# Designing a minibinder against a Maf-like protein

The target, a Maf-like protein from a Candidatus Lokiarchaeota archaeon: MLANEEKGTIIIAADTIVELNGEIIGKAQNEAEAFKMLKILVNSSHNLITGIALTEIGDTKVVIDYDITVVTILDLSDDDIWNYIRIGEWKGRAGAYSSRDRASLFIKEIQGSPSNVIGLPMQKIFEILKKEFSLNLFEC

The starting binder, 80 residues long: MLDASREILRSRVPYVSPSPGTVVVALFWRDEDGEEYVVRYDVPKSDLSDAVDKGDEAQEEAQELEAGLEDAALILAIRR

Predicted starting complex, target first:
């Protein structure tokens, strides 16, 4: 049973996938899988799709939405891809890359929410909190 | 995906309740053996713009643990 002090808390859950040409590109379990995933993504544009769900504790209402960011990756040689993989930033990340640090070396373009690149689309969250929960994040 | 997000919200509430004056940013995930993990950051409400950076830091910390990352979910909790 939830304590009364938890009422009025809004919970936002976000889950991000990488999608290219109708296929979902998941998380690599080893370096060989990471290489295959990156080979698909280089020299092309793919979608970062984040599903979000928002609810307030003590309420049965759930607001569901999504945000899409398009990421374009440079054409990388096989050696470039292997050198990135050896760094280890592919682990646990959909599409076998992390948007921070060394990915800045090969991300050519981002169309959409900059915060959704990390998996937390703050502009979408801001809009929903204001419209559906009467909460303006500028007034916190 | 959407149904999974809803279930995550209900099952994770006790672990993400904010302290007064803060926002919680947390990453939940499961390793290949089904063991559940959480990384939680409390961010002052005055620094809400920092929430995205903390979400990224949570993902980096999970990567450094080198546990398998299954069913990962990023959570933001805000108290009115």
């Amino acid at each position: 049973m939830l304590a009364n002090e938890e009422k009025g808390t809004i919970i936002i859950a976000a889950d991000t996938i990488v999608e290219l040409n109708g296929e979902i590109i998941g998380k690599a379990q080893n370096e060989a899988e990471a290489f295959k995933m990156l080979k698909i993504l280089v020299n092309s544009s793919h979608n970062l799709i984040t599903g979000i769900a928002l609810t307030e504790i003590g309420d049965t209402k759930v607001v569901i939405d999504y945000d899409i960011t398009v990421v374009t990756i440079l054409d990388l040689s096989d050696d470039d891809i292997w050198n990135y993989i050896r760094i280890g930033e592919w682990k646990g990340r959909a599409g076998a890359y992390s948007s921070r640090d060394r990915a800045s070396l090969f991300i050519k373009e981002i169309q959409g929410s900059p915060s959704n690149v990390i998996g937390l689309p703050m502009q979408k969250i801001f809009e929903i909190l204001k419209k559906e929960f009467s909460l303006n994040l500028f007034e916190c | 995906m959407l149904d999974a997000s809803r279930e995550i919200l209900r099952s994770r509430v006790p672990y993400v309740s904010p302290s007064p004056g803060t926002v919680v940013v947390a990453l939940f995930w499961r390793d290949e053996d089904g063991e559940e993990y959480v990384v939680r950051y409390d961010v002052p409400k005055s620094d809400l713009s920092d929430a995205v950076d903390k979400g990224d830091e949570a993902q980096e910390e999970a990567q450094e643990l080198e546990a398998g990352l299954e069913d990962a979910a990023l959570i933001l909790a805000i108290r009115r």

The binder's third strand paired with the target strand running from Ile10 to Ala14. Its first helix lay against the target's sheet, and its second met target Arg93, Arg100, Ile118 and Met122.

All structures and effects on binding here were computed by a model, not measured in a laboratory. Each variant was built from the incumbent, the best design so far. Changed positions are the binder's, and the residues they touch are the target's.

## 1. E57Y, L69V, A77H, R79M

Glu57 grazed Arg100, Leu69 rested on Gly92, Ala77 skimmed Thr9 to Ile11, and Arg79 hydrogen-bonded to the Glu5 backbone. Computed against the incumbent, the changes were strongly negative for binding and were dropped. The model could not place the variant reliably, leaving the cause unclear.

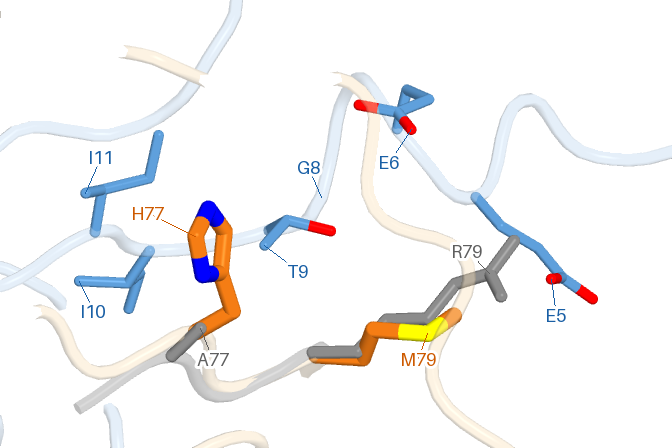
R79M and A77H near target Glu5 and Thr9 to Ile11, with old side chains gray, new ones orange and target residues blue. Only one of the repeated predictions is pictured each time, with dashes for its possible hydrogen bonds; only those that persist from model to model count as bonds in the text.

## 2. L2V, Q59F, Q63L

Leu2 touched Ile64. In helix 2, Gln59 hydrogen-bonded to Arg93 and the Ile118 backbone, and Gln63 to the Gly88 backbone. With these changes, the target was predicted to be held more tightly, and the variant became the incumbent.

Val2 kept Ile64, Phe59 lay against Arg93, Leu63 covered Gly92, and binder Glu60 gained a salt bridge to Arg93. Nonpolar cover may suit this loop, though no change was tested alone.

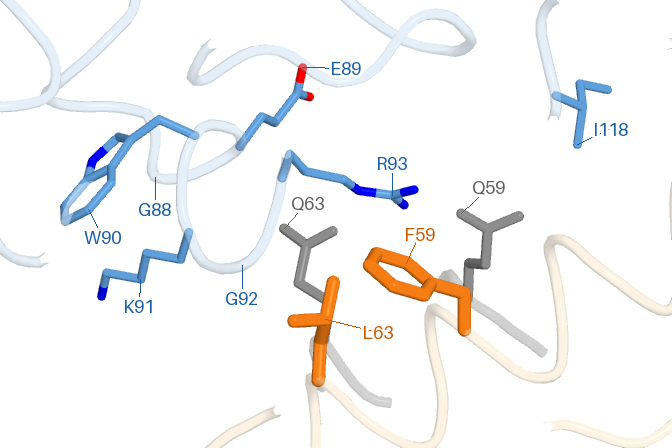
Q63L and Q59F beside target Gly88 to Arg93 and Ile118.

## 3. R6L, L48I

Arg6, in helix 1, brushed Val62, while Leu48, in helix 2, touched Leu137. It seemed from the prediction that this variant bound more strongly, and both changes were kept.

Leu6 only grazed Thr55 and Val62, whereas Ile48 shifted onto Met122. A better hydrophobic fit there, or removing a charge beside the sheet, might explain the gain.

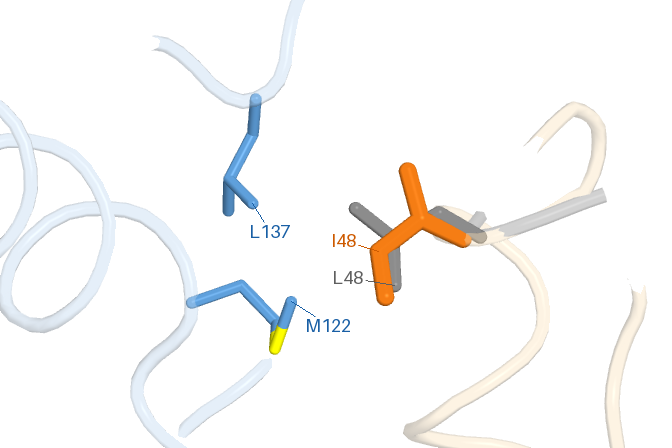
L48I with target Met122 and Leu137.

## 4. M1T, V2Y, E60D, I78F

Met1 skimmed Asp15 and Gly51, Val2 lay among Ala13 to Asp15, Gly51 and Ile52, Glu60 paired with Arg93, and Ile78 made a backbone bond to Ile10. The computed outcome was flat for binding, so the incumbent stayed.

Thr1 reached Ile17, Tyr2 met Ile64, Asp60 bridged Arg93 and Arg100, and Phe78 nestled against Ile10, Leu135 and Leu137. Losses elsewhere, including binder Leu74's contact with Leu120, may have offset these additions.

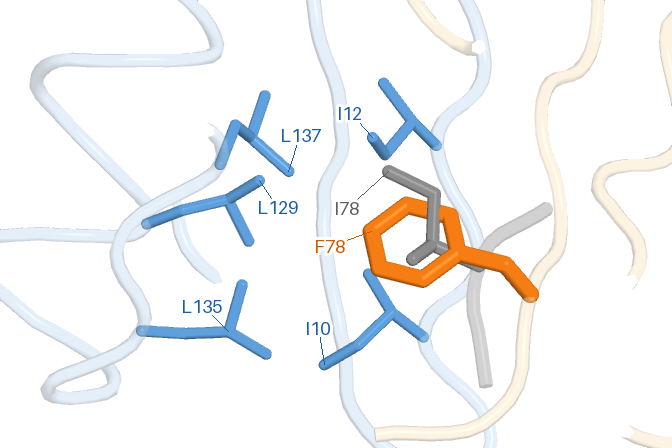
I78F among target Ile10, Ile12, Leu129, Leu135 and Leu137.

## 5. L9Y, E60M, L76T, I78V

Leu9 grazed Ala13 and Thr55, and Glu60 paired with Arg93. Leu76 and Ile78 made strand-pairing bonds, with Leu76 also contacting Ile12 and Met122. Had these changes been adopted, the predicted hold would have been far weaker.

No trustworthy pose emerged. Smaller strand side chains and the removal of an acid are plausible but untested causes.

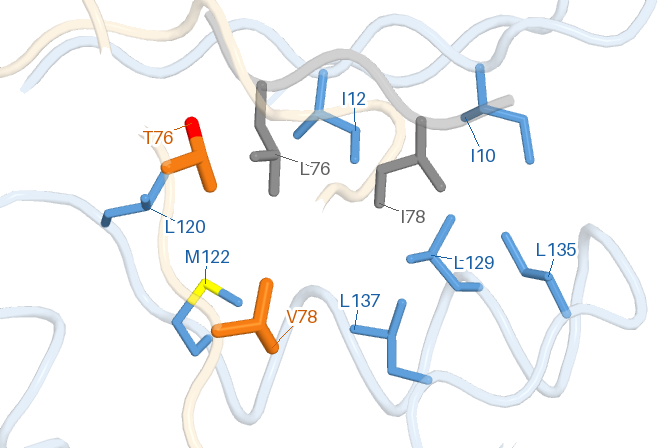
I78V and L76T, laid onto the earlier design's pose, near target Ile10, Ile12, Leu120 and Met122.

## 6. K45A, F59R

Lys45, in a loop, leaned on Cys140, and Phe59 lightly touched Arg93. The variant appeared to bind less strongly in the model and was set aside.

Ala45 hardly reached Cys140, and Arg59 brought positive charge close to Lys27 and Arg93. Repulsion probably contributed, although the shortened residue 45 may also have mattered.

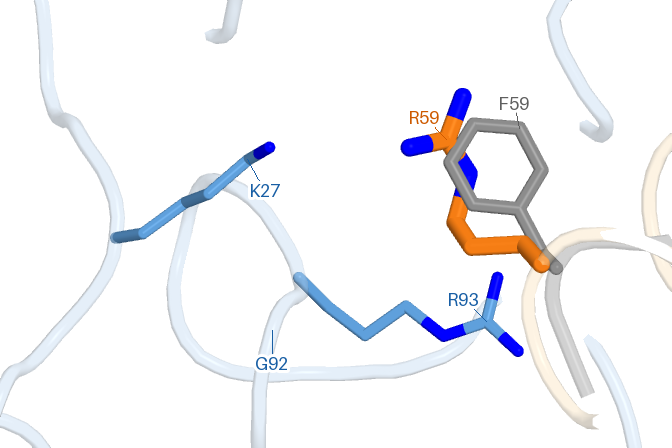
F59R with target Lys27, Gly92 and Arg93.

## 7. F59M, E60D, I75F

Phe59 brushed Arg93, Glu60 paired with it, and Ile75, in strand 3, rested on Ala13. Computed against the incumbent, the set was neutral for binding and was not kept.

Met59 lay along Arg93, Asp60 preserved the salt bridge, and Phe75 added Ile11. Retaining nonpolar and acidic character seemed to preserve the existing roles.

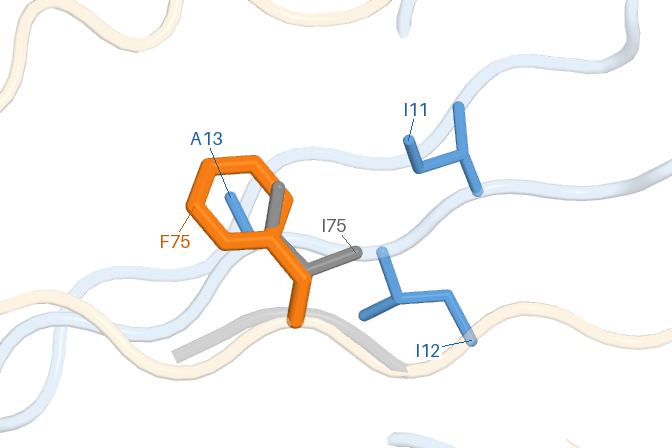
I75F beside target Ile11, Ile12 and Ala13.

## 8. I75Y, A77W, R79Y, R80K

Ile75 touched Ala13, Ala77 skimmed the target strand, and Arg79 bonded to the Glu5 backbone. Arg80 paired with Glu56 and bonded to the Gly8 and Phe133 backbones. With these changes, the expected hold was much weaker, and the incumbent remained.

Tyr75 kept Ala13, Trp77 met Thr9 and Ile11, and Lys80 retained the polar links. Tyr79 lost its hydrogen bond, as did binder Ser17 with Glu6. The bulky rings may have disturbed this edge.

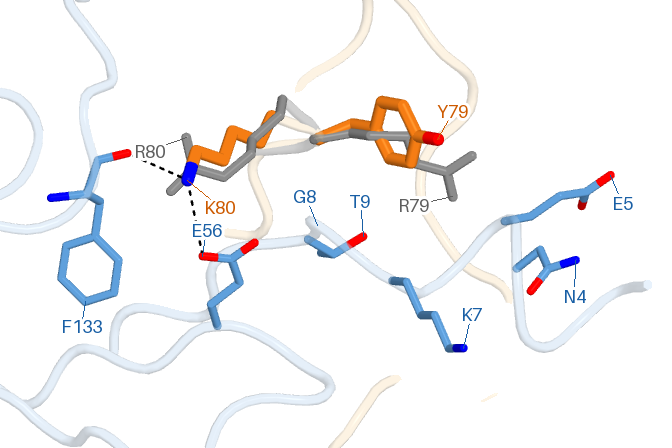
R80K and R79Y near target Glu5, Gly8, Glu56 and Phe133.

## 9. S5A, A72P

Ser5, in helix 1, had no lasting contact, and Ala72, in a loop, grazed Asp15. The variant seemed, by prediction, to bind about as strongly as the incumbent, which stayed.

Ala5 settled on Ala13 while Pro72 remained peripheral. Binder Val13 lost Glu6, perhaps cancelling a small gain.

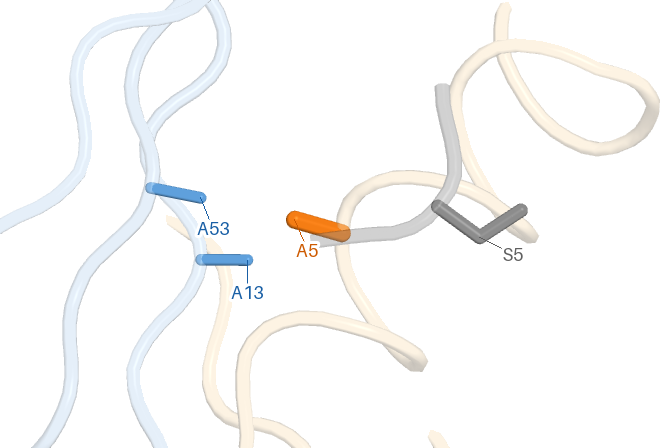
S5A near target Ala13 and Ala53, with the old binder laid onto the new pose.

## 10. V2I, R10N, F59L, I78V

Val2 lay against the sheet around Ala13 and Gly51, Arg10 grazed Asp59, Phe59 brushed Arg93, and Ile78 bonded to the Ile10 backbone. The computed outcome was negative for binding, and the changes were discarded.

Ile2 moved away from Ala13 toward Ile64, Asn10 found no steady partner, Leu59 met Arg93, and Val78 touched Leu135 and Leu137. These contacts did not clearly explain the decline.

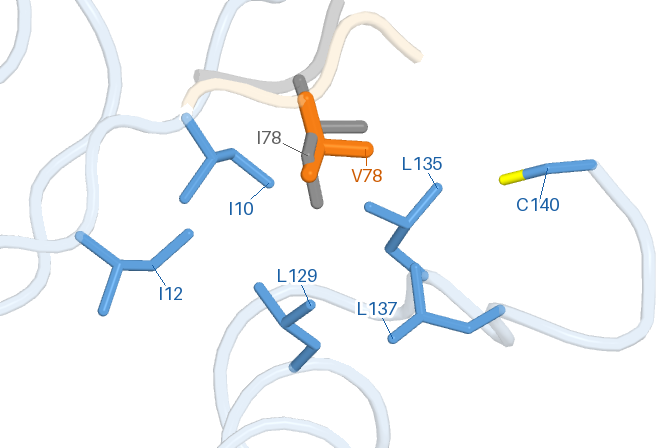
I78V near target Ile10, Ile12, Leu135 and Leu137.

## 11. L9Q, V13W, K45W

Leu9 skimmed Ala13 and Thr55, Val13 touched Glu6 and Ile57, and Lys45 met Cys140. Adopting these changes would have loosened the predicted hold, so the incumbent stood.

Trp45 added Leu137, but Gln9 made no steady contact and Trp13 only grazed target Leu2. A polar amide and a large ring probably fitted the sheet poorly.

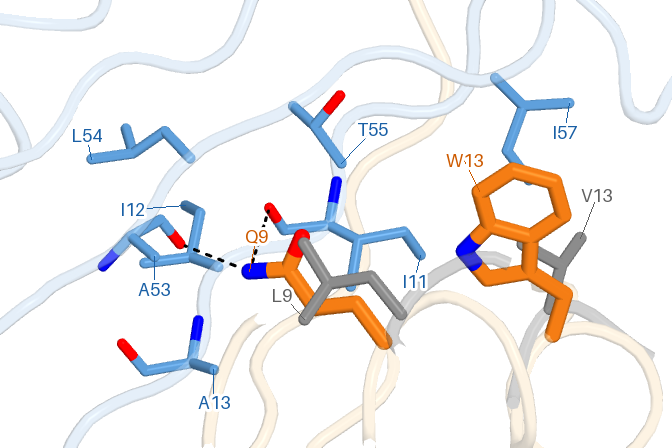
V13W and L9Q by target Ile11, Ala13, Ala53, Thr55 and Ile57.

## 12. V13L, P14S, R80E

Val13 touched Glu6 and Ile57, Pro14 brushed Glu6, and Arg80 linked Gly8, Glu56 and Phe133. In the model, this variant appeared to bind less strongly and was not retained.

Leu13 kept Ile57 and Ser14 stayed marginal. Glu80 lost the terminal bonds and faced Glu56 with a like charge, making charge reversal the likeliest cause.

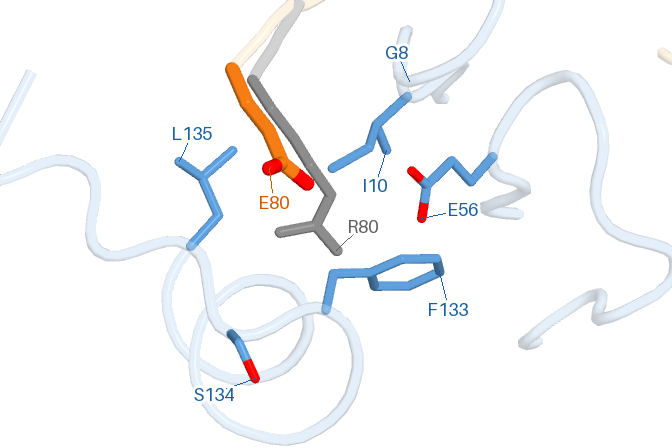
R80E near target Gly8, Glu56 and Phe133.

## 13. S5A, K45L, A67P, I75V

Ser5 and Ala67 lacked steady partners, Lys45 touched Cys140, and Ile75 rested on Ala13. Computed against the incumbent, the changes were positive for binding, and all were carried forward.

Ala5 fitted against Ala13 and Ile52, and binder Met1 gained Ile17, Ile49 and Thr50. Leu45 kept Cys140, Pro67 had no lasting contact, and Val75 only skimmed the strand. Helix 1 may have seated better, but S5A had brought no gain alongside A72P, so it cannot take sole credit.

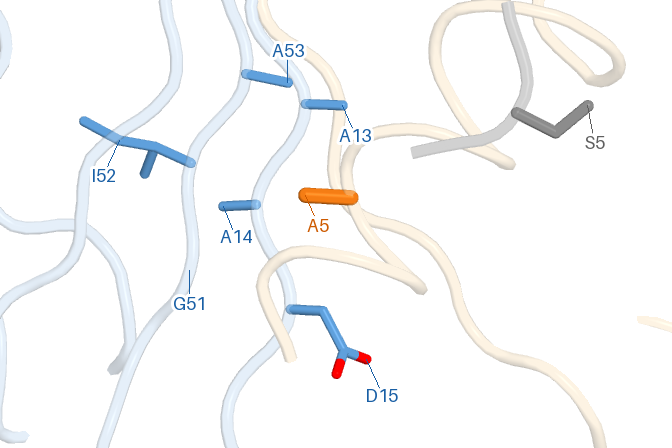
S5A near target Ala13, Ile52 and Ala53, with the old binder laid onto the new pose.

## 14. V2K, L9Q, S46V, L74Y

Val2 touched Ile64, Leu9 covered Ile11, Ala13 and Ala53 to Thr55, and Ser46 grazed Cys140. Leu74 bonded to the Ala14 backbone and contacted Leu120. With these changes, the target was predicted to be held far more weakly, and they were dropped.

Val46 met Cys140, and Tyr74 kept its contacts while adding Gly119. Lys2 and Gln9, however, lost their footing, and binder Met1 lost its recent gains. Polar side chains probably unseated helix 1.

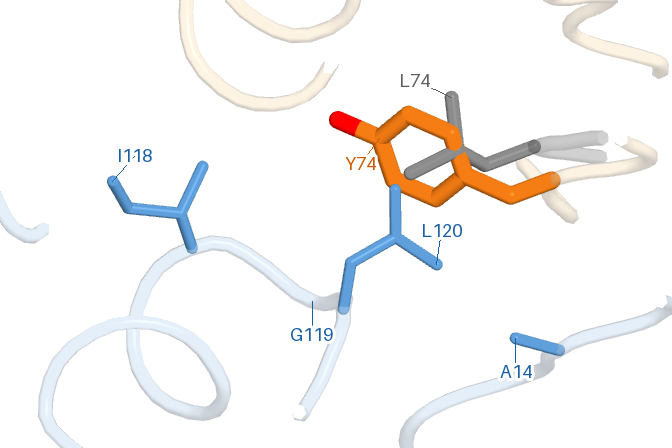
L74Y with target Ala14, Ile118, Gly119 and Leu120.

## 15. R10K, F59Y

Arg10 had no steady partner, and Phe59 covered Gly92 and Arg93. It seemed that modelled binding was about unchanged, so the incumbent stayed.

Lys10 remained free. Tyr59 kept Arg93 and hydrogen-bonded to the Gly92 backbone, a bond that may merely have repaid the cost of shedding water.

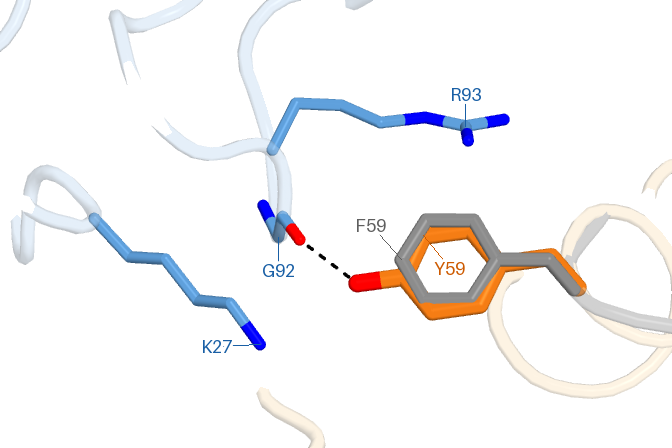
F59Y beside target Lys27, Gly92 and Arg93.

## 16. V2L, V13E, L74N

Val2 touched Ile64, Val13 met Ile11, and Leu74 rested on Leu120. The computed outcome was unfavorable for binding, and the variant was set aside.

Leu2 added Gly51, and Glu13 lay against Ile11 and Ile57. Asn74 kept its backbone bond but lost Leu120, as did binder Val52. Exposing that leucine and placing an acid among isoleucines may both have been costly.

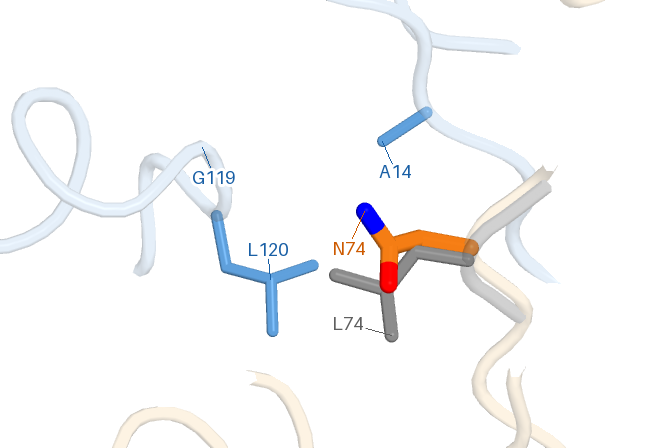
L74N with target Ala14, Gly119 and Leu120.

## What the target wants

The best design was variant 13, with a confidently modelled interface and far better predicted binding than the start: MVDAALEILRSRVPYVSPSPGTVVVALFWRDEDGEEYVVRYDVPLSDISDAVDKGDEAFEEALELEPGLEDAALVLAIRR

It carried L2V, S5A, R6L, K45L, L48I, Q59F, Q63L, A67P and I75V.

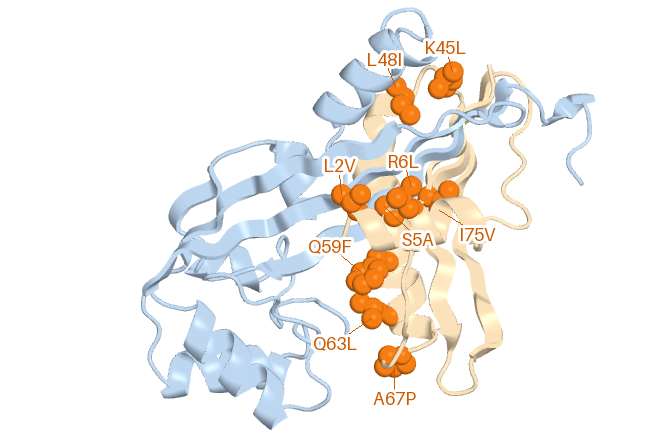
The final complex, with the target pale blue, the binder pale orange and side chains that differ from the start as orange spheres.

The predictions favored a paired strand flanked by nonpolar helix faces, though grouped changes left individual preferences uncertain. Binder residues 74, 76 and 78 supplied backbone bonds, with leucines at 74 and 76 covering target Leu120. Binder Met1, Val2, Ala5, Leu6 and Leu9 covered the sheet, while Ile48 and Val52 met target Met122.

At the charged margins, the predictions favored an uncharged side chain such as phenylalanine at binder position 59, acids at 56 and 60 facing target Arg100 and Arg93, and arginines at 79 and 80. They disfavored variants with polar replacements at 2, 9 or 74, positive charge at 59, negative charge at 80, or several bulky rings along the strand.